A helix-turn-helix transcriptional regulator from Coprobacillaceae offers this binder a surface made mostly of helices. The sequence shown may be only one domain of the protein. One stretch runs through N18, L20, D24, Y27 and V28. Another runs from Y48 and D49 through T52 and R53 to L56, M57, F58 and N59, then on to T60, T61, P62 and E64. Greasy residues lie beside polar and charged ones, so a binder has to satisfy both.

The binder is an antibody Fv. Residues marked H: belong to its heavy chain and L: to its light chain, while residues without a prefix belong to the target. Numbering simply runs along each chain. Every structure and every binding outcome here is a computed prediction from modelled complexes, not a measurement.

Target: MSSKKLPLITLRKTRLKNNLRQKDIAYVLGCTTQYYSQLERGINVLSYDYATRLALMFNTTPDELFFEEYKKVYIKM

Starting antibody: VH: EVQLVESGGGLVQPGGSLRLSCVASGFTSDIIYMNWVRQAPGKGLEWLSYILIEINYKYYADSVKGRFTISRDNAKNSMYLQMNSLRAEDTAVYYCVRTVFESIGGRYFRLMDSWGQGTLVTVSS VL: DIVMTQSPLSLPVTPGEPASISCRSSQSLLYHGLNYLDWYLQKPGQSPQLLIYLASNRASGVPDRFSGSGSGTDFTLKISRVEAEDVGVYYCMQSYKGFTFGQGTRLEIK

Modelled complex:
Amino acid sequence: MSSKKLPLITLRKTRLKNNLRQKDIAYVLGCTTQYYSQLERGINVLSYDYATRLALMFNTTPDELFFEEYKKVYIKM
Amino acid sequence: EVQLVESGGGLVQPGGSLRLSCVASGFTSDIIYMNWVRQAPGKGLEWLSYILIEINYKYYADSVKGRFTISRDNAKNSMYLQMNSLRAEDTAVYYCVRTVFESIGGRYFRLMDSWGQGTLVTVSS
Amino acid sequence: DIVMTQSPLSLPVTPGEPASISCRSSQSLLYHGLNYLDWYLQKPGQSPQLLIYLASNRASGVPDRFSGSGSGTDFTLKISRVEAEDVGVYYCMQSYKGFTFGQGTRLEIK
């Protein structure tokens, strides 16, 4: 599944800009730090549920938080 | 039962500073945002800032960014709003408000479920 | 930024009559089957209290005479029979991108 290999660059930049550790985000999502790391690295598929929770946490929308990843997929088509 | 009590309001001159406090009790949810919302006399409600308590993540409305700072006291279940460079238009009742993550059918949303009584800030010469 | 617009801003009502308040957002609040729109009532001298969440769900303790409807950008709060205790200012609020309140609708007994 090719979408699993798309790193979530905007999410990572947002986390780092806010001085948050991966374990802090994992806490909010209710998952392990390892699982969140795999989401951020594009190894695990980002579900609608996690996309929504991350966007709500950062006071933004799923489109805004994950737009760059969709743009990269679209361009490579 | 969640209870929120604001304090620290008062009269201050333009350009001055003031720190508001909110004491919260009855936190039973795992993920909680604490917010400041204000209401100028005879006017509507304006959201200002939140902090995500457990991970100390903060967000500000553009109207107060750079002038107001939200913070918390880990030991005391207290939240603060430091207000600097105050202007007459900052005159308002300031509310402390809890927001929680909730879900319906696995779909998530935020809910402002508890409001304090408010504390009045008057900015006047 | 999402702009929330309420109408009317003032709503005089005879007791026992219905009331309806409109709220519009500058962007759709519908995402993945949920409408991120809440309604609050601020009674005179009191803090705001939650009435309706996600457009149509009544909060705990809210009487059946209050109902919410709408989707996307257009939402309505209805009171089937206004009582004296319903006096106050009604606010809609979007929670999709940050938090934004409408201007408020002052409901008064005439």

In the starting model, the heavy chain covers most of the surface. H:I31, H:E54 and H:I55 meet the D24 to V28 stretch, H:Y57 reaches N18, L20 and F58, and H:F101 and H:R110 lie near L56. The light chain covers the far end, where L:K97 forms a salt bridge with E64. Each step below changes the template, meaning the best design so far. Try to guess each answer before reading on.

### Step 1: H:Y33→L with H:R110→I

Explain how this pair of replacements changes predicted binding to the target.

It leaves predicted binding about as it is, so the template stays. H:Y33, in CDR-H1, hydrogen-bonds to the backbone of L56 and M57, and leucine makes no lasting contact in its place. H:R110, in CDR-H3, hydrogen-bonds to N59 and to the backbone of L56 while lying against L56. Isoleucine keeps only the contact with L56. Elsewhere, H:Y57 reaches M57, H:F101 reaches R53 and L:K97 reaches T60. These new contacts may offset the lost hydrogen bonds.

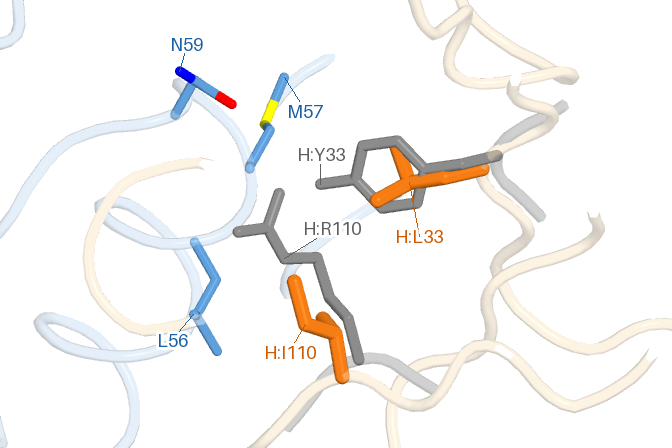
The replacements H:R110→I and H:Y33→L beside the target's L56, M57 and N59, with old side chains in gray, new ones in orange and target residues in blue. In every panel, a dashed line is a polar contact in that particular model; the discussion ignores those that don't recur across predictions.

### Step 2: H:I55→L with H:F101→W

Is this pair an upgrade over the template for predicted binding?

No, it is a predicted downgrade, and the template stays. In CDR-H2, leucine at H:55 keeps the contacts with D24 and V28 and adds M57. In CDR-H3, H:F101 sits against L56 and M57, but tryptophan touches V28 and R53 instead. The bulkier ring may not fit where phenylalanine does, though the two replacements cannot be judged separately.

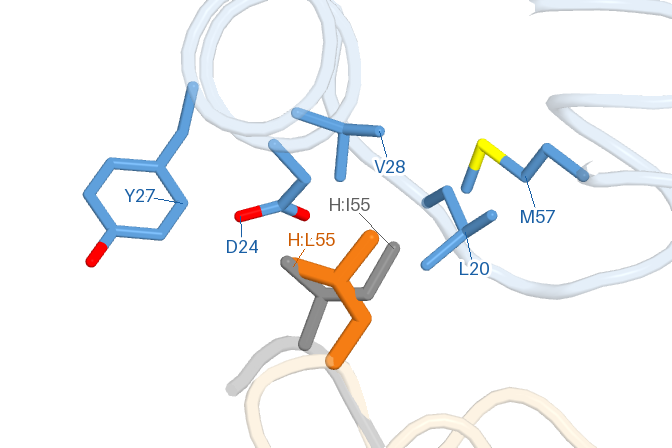
H:I55→L beside the target's L20, D24, Y27, V28 and M57.

### Step 3: H:L52→N with H:E54→W

Is predicted binding lost with these two CDR-H2 replacements?

Yes, it declines by a large margin, and the template stays. H:L52 lies against M57 and H:E54 against Y27. The model does not place the variant reliably, so there are no new contacts to read. Asparagine is polar where leucine is greasy, which probably suits M57 less well. How much tryptophan contributes remains open.

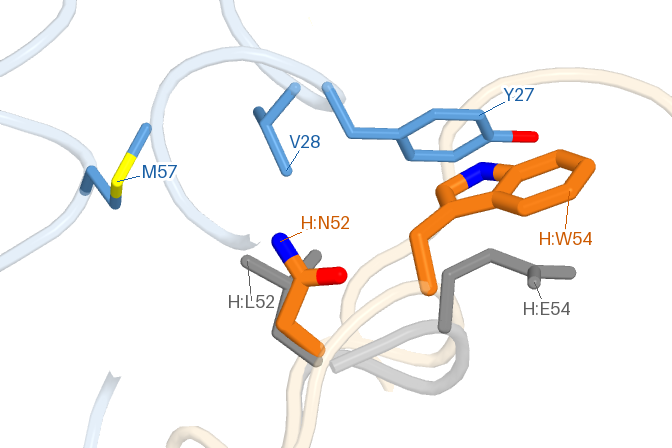
H:L52→N and H:E54→W beside the target's Y27, V28 and M57.

### Step 4: H:E54→L with H:R110→E

Suppose both replacements were present. Would this become a poorer binder of the target?

Yes, a much poorer one by prediction, so the template carries on unchanged. H:E54 touches Y27, while H:R110 contacts L56 and hydrogen-bonds to N59 and to the backbone of L56. Again the variant's placement is too uncertain to show what replaces these contacts. At H:110 the charge flips from positive to negative, a plausible source of trouble, but the leucine at H:54 could share the blame.

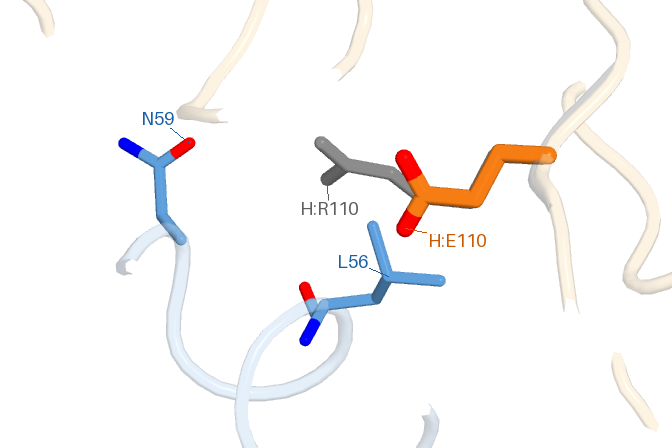
H:R110→E beside the target's L56 and N59.

### Step 5: H:R110→K

Where does this variant land relative to the template in predicted binding?

Above it, so the lysine version becomes the new template. Lysine keeps the positive charge and, in the model, every contact of the arginine: the hydrogen bonds to N59 and to the backbone of L56, and the contact with L56 itself. Nearby, H:Y50 gains a hydrogen bond to N59 and H:I55 reaches Y27, while H:Y59 lets go of N59. This replacement stands alone, so the predicted gain belongs to it, though the contacts at H:110 do not explain it.

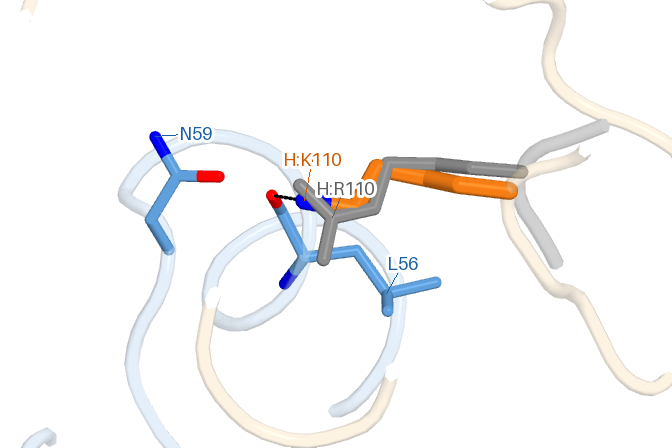
H:R110→K beside the target's L56 and N59.

### Step 6: H:I55→T with H:Y57→R

I'd be thankful to know: does this variant lose or gain predicted affinity relative to the template?

It loses a great deal of predicted affinity, and the lysine template stays. In CDR-H2, H:I55 nestles among L20, D24, Y27 and V28, and H:Y57 lies against N18, L20 and F58. No trustworthy placement emerges for the variant. Both replacements bring more polar side chains to a largely greasy area, which may be why it suffers. Which one matters more cannot be told.

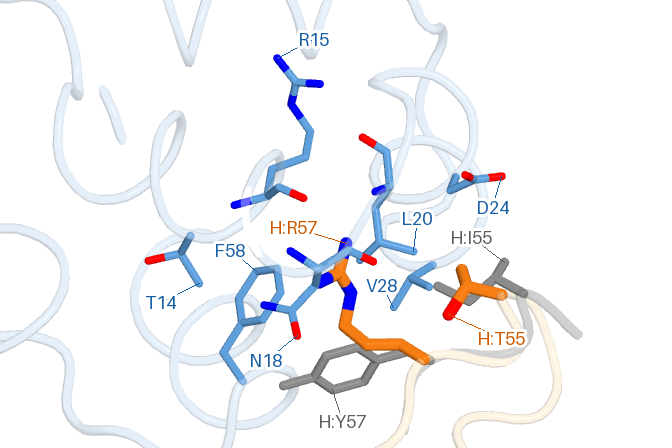
H:Y57→R and H:I55→T, with the variant laid onto the earlier design's pose, near the target's T14, R15, N18, L20, D24, V28 and F58.

### Step 7: H:Y59→F with L:G98→V

Explain how this pair changes predicted binding to the target.

It erodes predicted binding severely, and the template is kept. H:Y59, in CDR-H2, and L:G98, in CDR-L3, both only graze N59 in the template. Once more the variant's model is too unsure to supply contacts. Such light touches hardly account for so large a drop. Valine is bulkier than glycine and may crowd the site, but the loss of tyrosine's hydroxyl at H:59 cannot be ruled out.

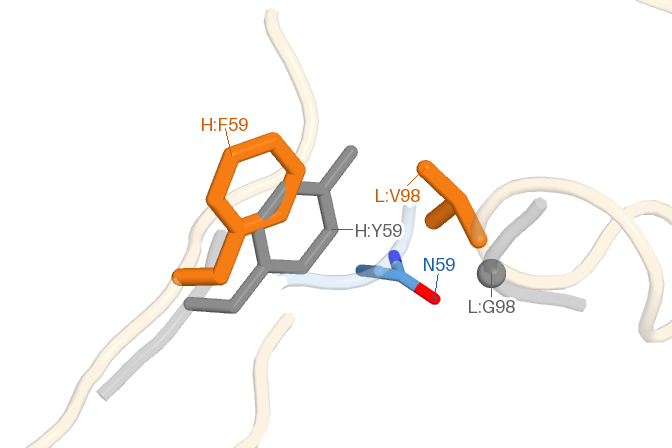
L:G98→V and H:Y59→F beside the target's N59.

### Step 8: H:Y57→L with L:Y96→F

Is this pair an upgrade over the template for predicted binding?

Yes, it is a predicted upgrade, and both replacements move into the template. At H:57, leucine keeps N18 and F58 and trades L20 for M57. In CDR-L3, phenylalanine at L:96 holds the same T61 and P62 as tyrosine. H:Y59 now contacts F58 and N59 and hydrogen-bonds to the backbone of F58. In exchange, H:Y33 loses M57, H:I55 loses Y27 and H:K110 loses its hydrogen bond to N59. Greasy leucine is a plausible match for M57 and F58, but the pair shares the credit.

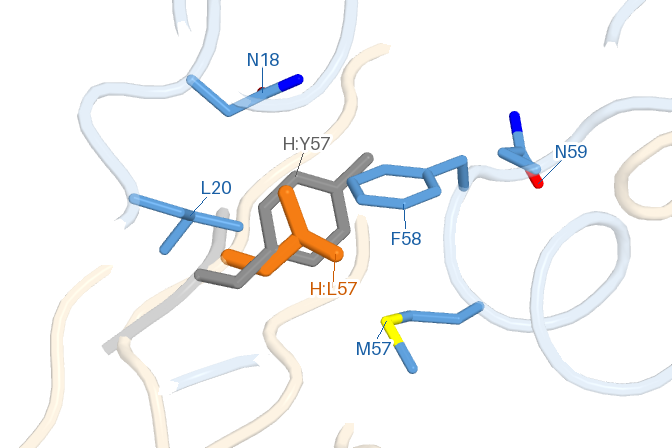
H:Y57→L beside the target's N18, L20, M57, F58 and N59.

### Step 9: H:L57→H with H:F101→N

Is predicted binding lost with this pair?

Yes, it falls far, so the template keeps its leucine and phenylalanine. The contacts at H:57 alone would not suggest this: histidine keeps N18, M57 and F58, adds L20 and hydrogen-bonds to the backbone of M57. At H:101, phenylalanine touches R53 and L56, while asparagine keeps only L56. H:I31 and H:L52 also lose V28, and H:I55 loses L20. Both newcomers are more polar than the residues they replace, which may suit the greasy parts of this surface poorly.

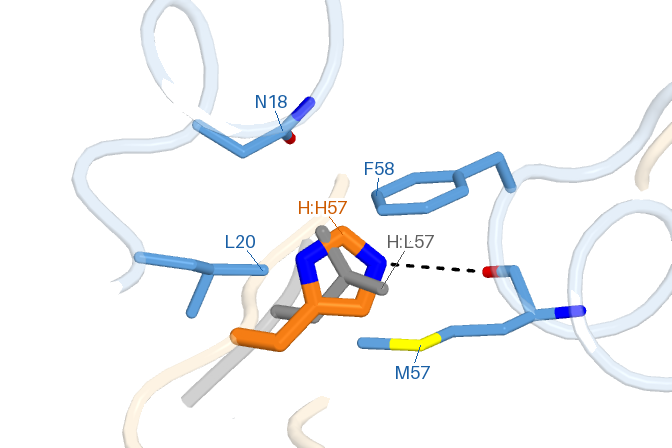
H:L57→H beside the target's N18, L20, M57 and F58.

### Step 10: H:L52→F with H:F101→V

Suppose both were present. Would this become a poorer binder of the target?

Yes, a far poorer one by prediction, and the template stands. Phenylalanine at H:52 keeps leucine's contact with V28. Valine at H:101 holds on to neither R53 nor L56, and H:I31 loses V28. Valine is smaller than phenylalanine and probably cannot fill the same space, although the change at H:52 may also weigh in.

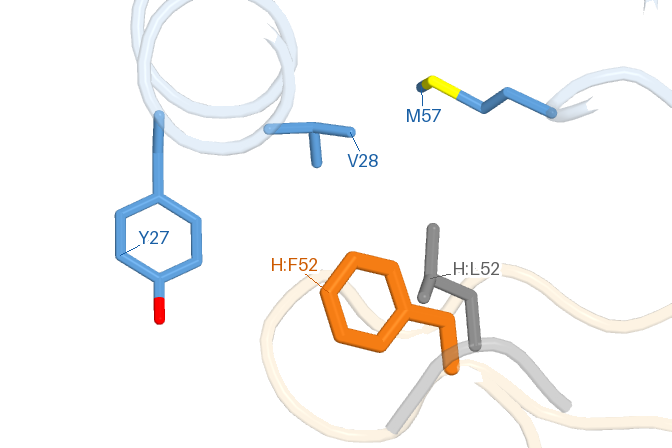
H:L52→F beside the target's Y27, V28 and M57.

### Step 11: H:G106→M with L:F96→Y

Where does this variant land relative to the template in predicted binding?

On a par with it, so the template does not change. At L:96, returning to tyrosine keeps the contacts with T61 and P62. At H:106, in CDR-H3, methionine, like glycine, makes only a marginal contact with D49. Both side chains at L:96 are aromatic, which may be what counts there, though an opposing effect at H:106 could hide a difference.

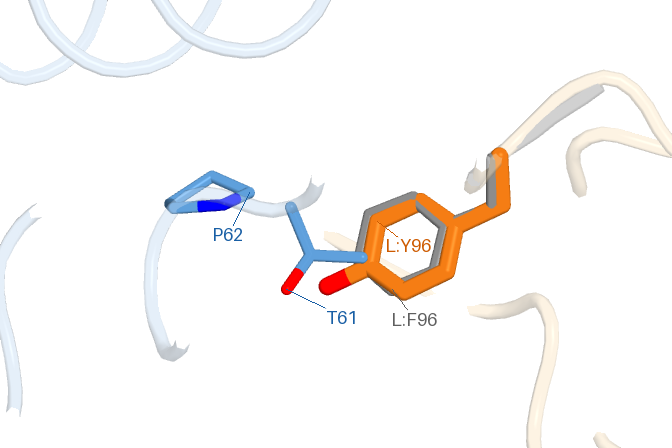
L:F96→Y beside the target's T61 and P62.

### Step 12: H:E54→R with L:F96→L

Please say whether this variant loses or gains predicted affinity relative to the template.

It loses affinity heavily by prediction, and the template stays. Arginine at H:54 still touches Y27 and even adds a hydrogen bond to it. Leucine at L:96 keeps T61 but drops P62. H:Y108 loses D49 and L:Y31 loses Y48, while H:K110 regains its hydrogen bond to N59 and L:K97 reaches T60. Leucine lacks the aromatic ring that tyrosine and phenylalanine share, a possible reason, but the charge reversal at H:54 is just as open to suspicion.

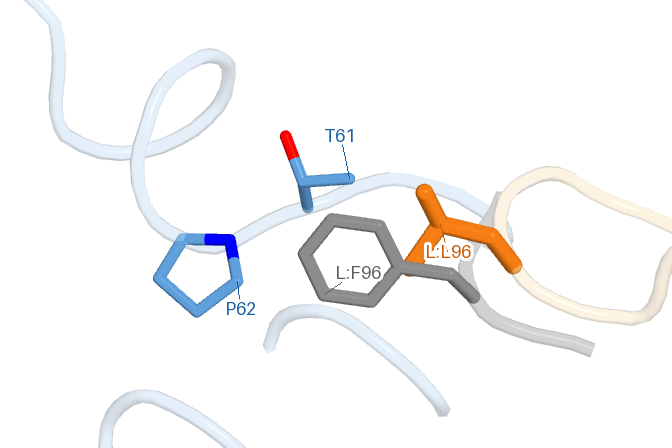
L:F96→L beside the target's T61 and P62.

### Step 13: H:L57→I with H:Y108→W

Explain how this pair changes predicted binding to the target.

It erodes predicted binding, plainly though not drastically, and the template stays. Isoleucine at H:57 keeps M57 and F58 but exchanges N18 for L20. In CDR-H3, H:Y108 lies against D49 and R53, and tryptophan keeps R53 while hydrogen-bonding to D49. H:Y33 also regains M57. These contacts look no worse than before, so they do not explain the decline.

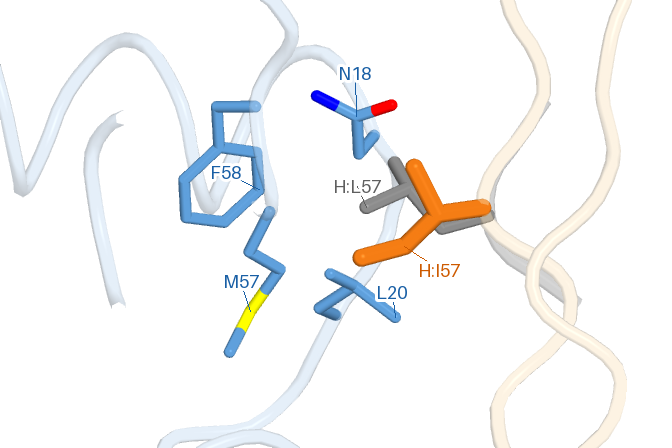
H:L57→I beside the target's N18, L20, M57 and F58.

### Step 14: H:I55→V with H:L57→V

Is this pair an upgrade over the template for predicted binding?

No, it is a large predicted downgrade, and neither valine is carried forward. At H:55, valine keeps D24 and V28 but drops L20. At H:57, valine touches L20 and gives up N18, M57 and F58. H:L52 gains M57, while H:I31 loses V28. Valine is greasy but smaller than either original, so it probably fills the surface less well.

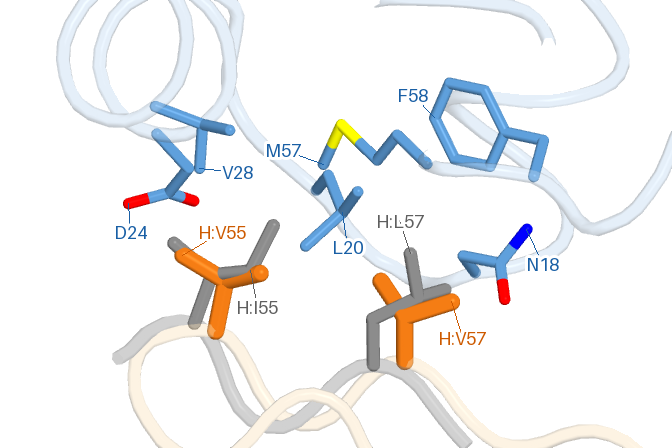
H:I55→V and H:L57→V beside the target's N18, L20, D24, V28, M57 and F58.

### Step 15: H:Y108→P

Is predicted binding lost with this replacement?

No, it is preserved at about the same level, and the template keeps its tyrosine. H:Y108 touches D49 and R53. Proline keeps R53, gives up D49, and gains T52 and L56. The greasy contact with L56 may make up for the lost one.

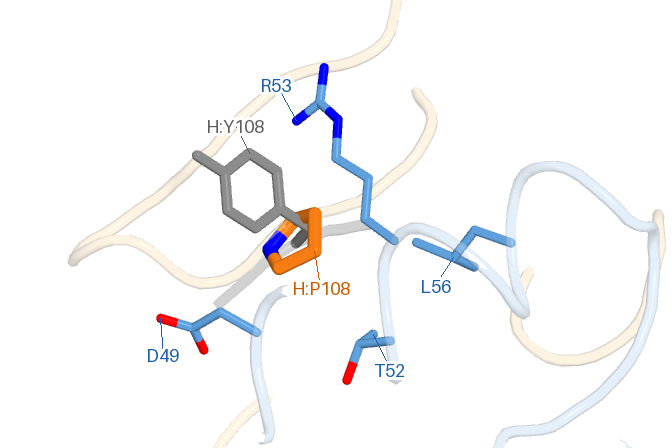
H:Y108→P beside the target's D49, T52, R53 and L56.

### Step 16: H:T99→A with H:Y108→P

Suppose both were present. Would this become a poorer binder of the target?

No, a better one by prediction, and the pair enters the template. Proline now touches D49 as well as T52, R53 and L56. H:Y33 reaches M57 and L:K97 reaches T60, while L:Y31 loses Y48 and L:G98 loses its backbone hydrogen bond to N59. Since proline alone leaves predicted binding level, the alanine seems to matter in this pairing. Yet H:99, in CDR-H3, has no lasting contact before or after, so any influence is probably indirect.

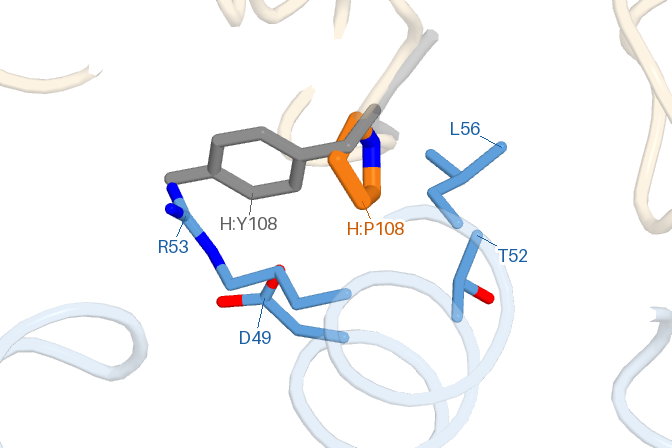
H:Y108→P, from the variant that also carries H:T99→A, beside the target's D49, T52, R53 and L56.

### Step 17: H:S103→T with L:N35→S

Where does this variant land relative to the template in predicted binding?

On a par with it, and the template stays. In CDR-H3, H:S103 has no lasting contact, and threonine only brushes R53. In CDR-L1, L:35 stays clear of the target with either residue. With so little changed at the surface, a level result is unsurprising.

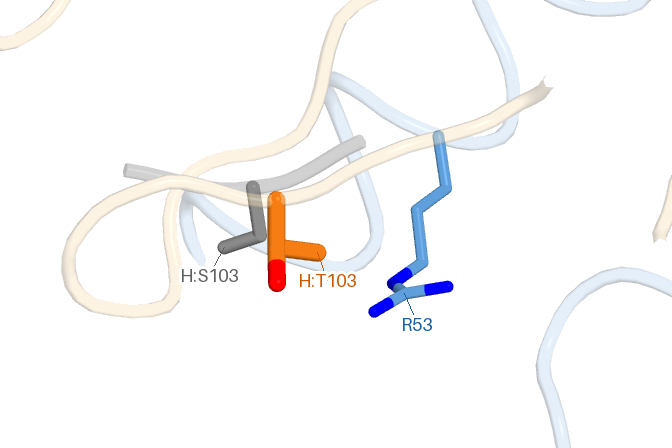
H:S103→T beside the target's R53.

### Step 18: H:I55→E with H:K58→Y

Does this variant lose or gain predicted affinity relative to the template?

It loses a large amount by prediction, so the template remains. Glutamate at H:55 gives up isoleucine's contacts with L20, D24 and V28 and puts a negative charge close to D24, which is also negative. That repulsion is a likely cause. At H:58, lysine only skims N18 and tyrosine makes no lasting contact, but its share cannot be excluded. L:G98 regains its backbone hydrogen bond to N59, while H:I31 loses Y27.

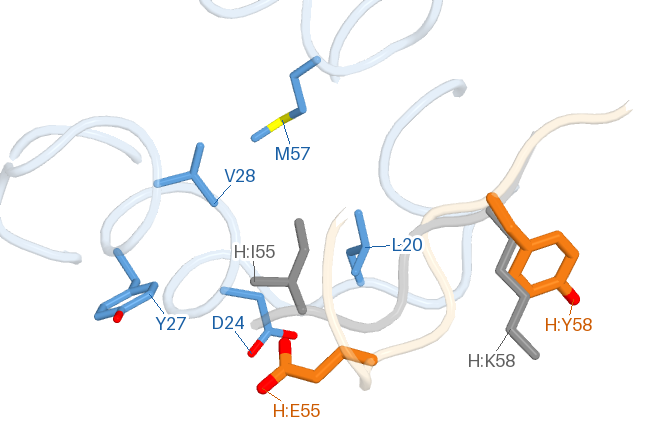
H:I55→E and H:K58→Y beside the target's L20, D24, Y27, V28 and M57.

### The design that stands

The best design is the template set at step 16. It carries H:Y57→L, H:T99→A, H:Y108→P, H:R110→K and L:Y96→F, and is predicted to bind far better than the starting antibody.

Final antibody: VH: EVQLVESGGGLVQPGGSLRLSCVASGFTSDIIYMNWVRQAPGKGLEWLSYILIEINLKYYADSVKGRFTISRDNAKNSMYLQMNSLRAEDTAVYYCVRAVFESIGGRPFKLMDSWGQGTLVTVSS VL: DIVMTQSPLSLPVTPGEPASISCRSSQSLLYHGLNYLDWYLQKPGQSPQLLIYLASNRASGVPDRFSGSGSGTDFTLKISRVEAEDVGVYYCMQSFKGFTFGQGTRLEIK

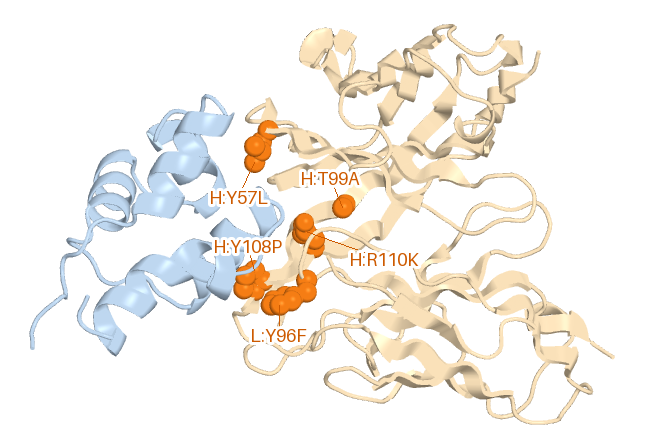
The whole final complex, with the target in pale blue, the binder in pale orange and the side chains that differ from the start as orange spheres.

### What this target wants from a binder

Along the D24 to V28 stretch, the predictions favor a greasy side chain at H:55, with isoleucine the best seen. Threonine, valine and glutamate all come with large predicted losses, and leucine with a smaller one, always alongside a second replacement. Negative charge near D24 looks especially unwise. At H:54, glutamate beside Y27 is best kept, since every variant without it falls far, though none tests it alone.

Around M57 and F58, the predictions favor leucine at H:57. Arginine, histidine, isoleucine and valine all appear in weaker pairs, so being greasy is not enough. Leucine at H:52 and phenylalanine at H:101 also look worth keeping, with the same caution about pairs.

Near L56 and N59, lysine at H:110 is the clearest lesson, because it is predicted to improve binding on its own. A negative charge there is best avoided. Proline at H:108 is tolerated alone and favored together with alanine at H:99.

At the light-chain end, the predictions favor an aromatic side chain at L:96 against T61 and P62. L:K97, paired with E64, is never varied, so keeping it is sensible rather than proven.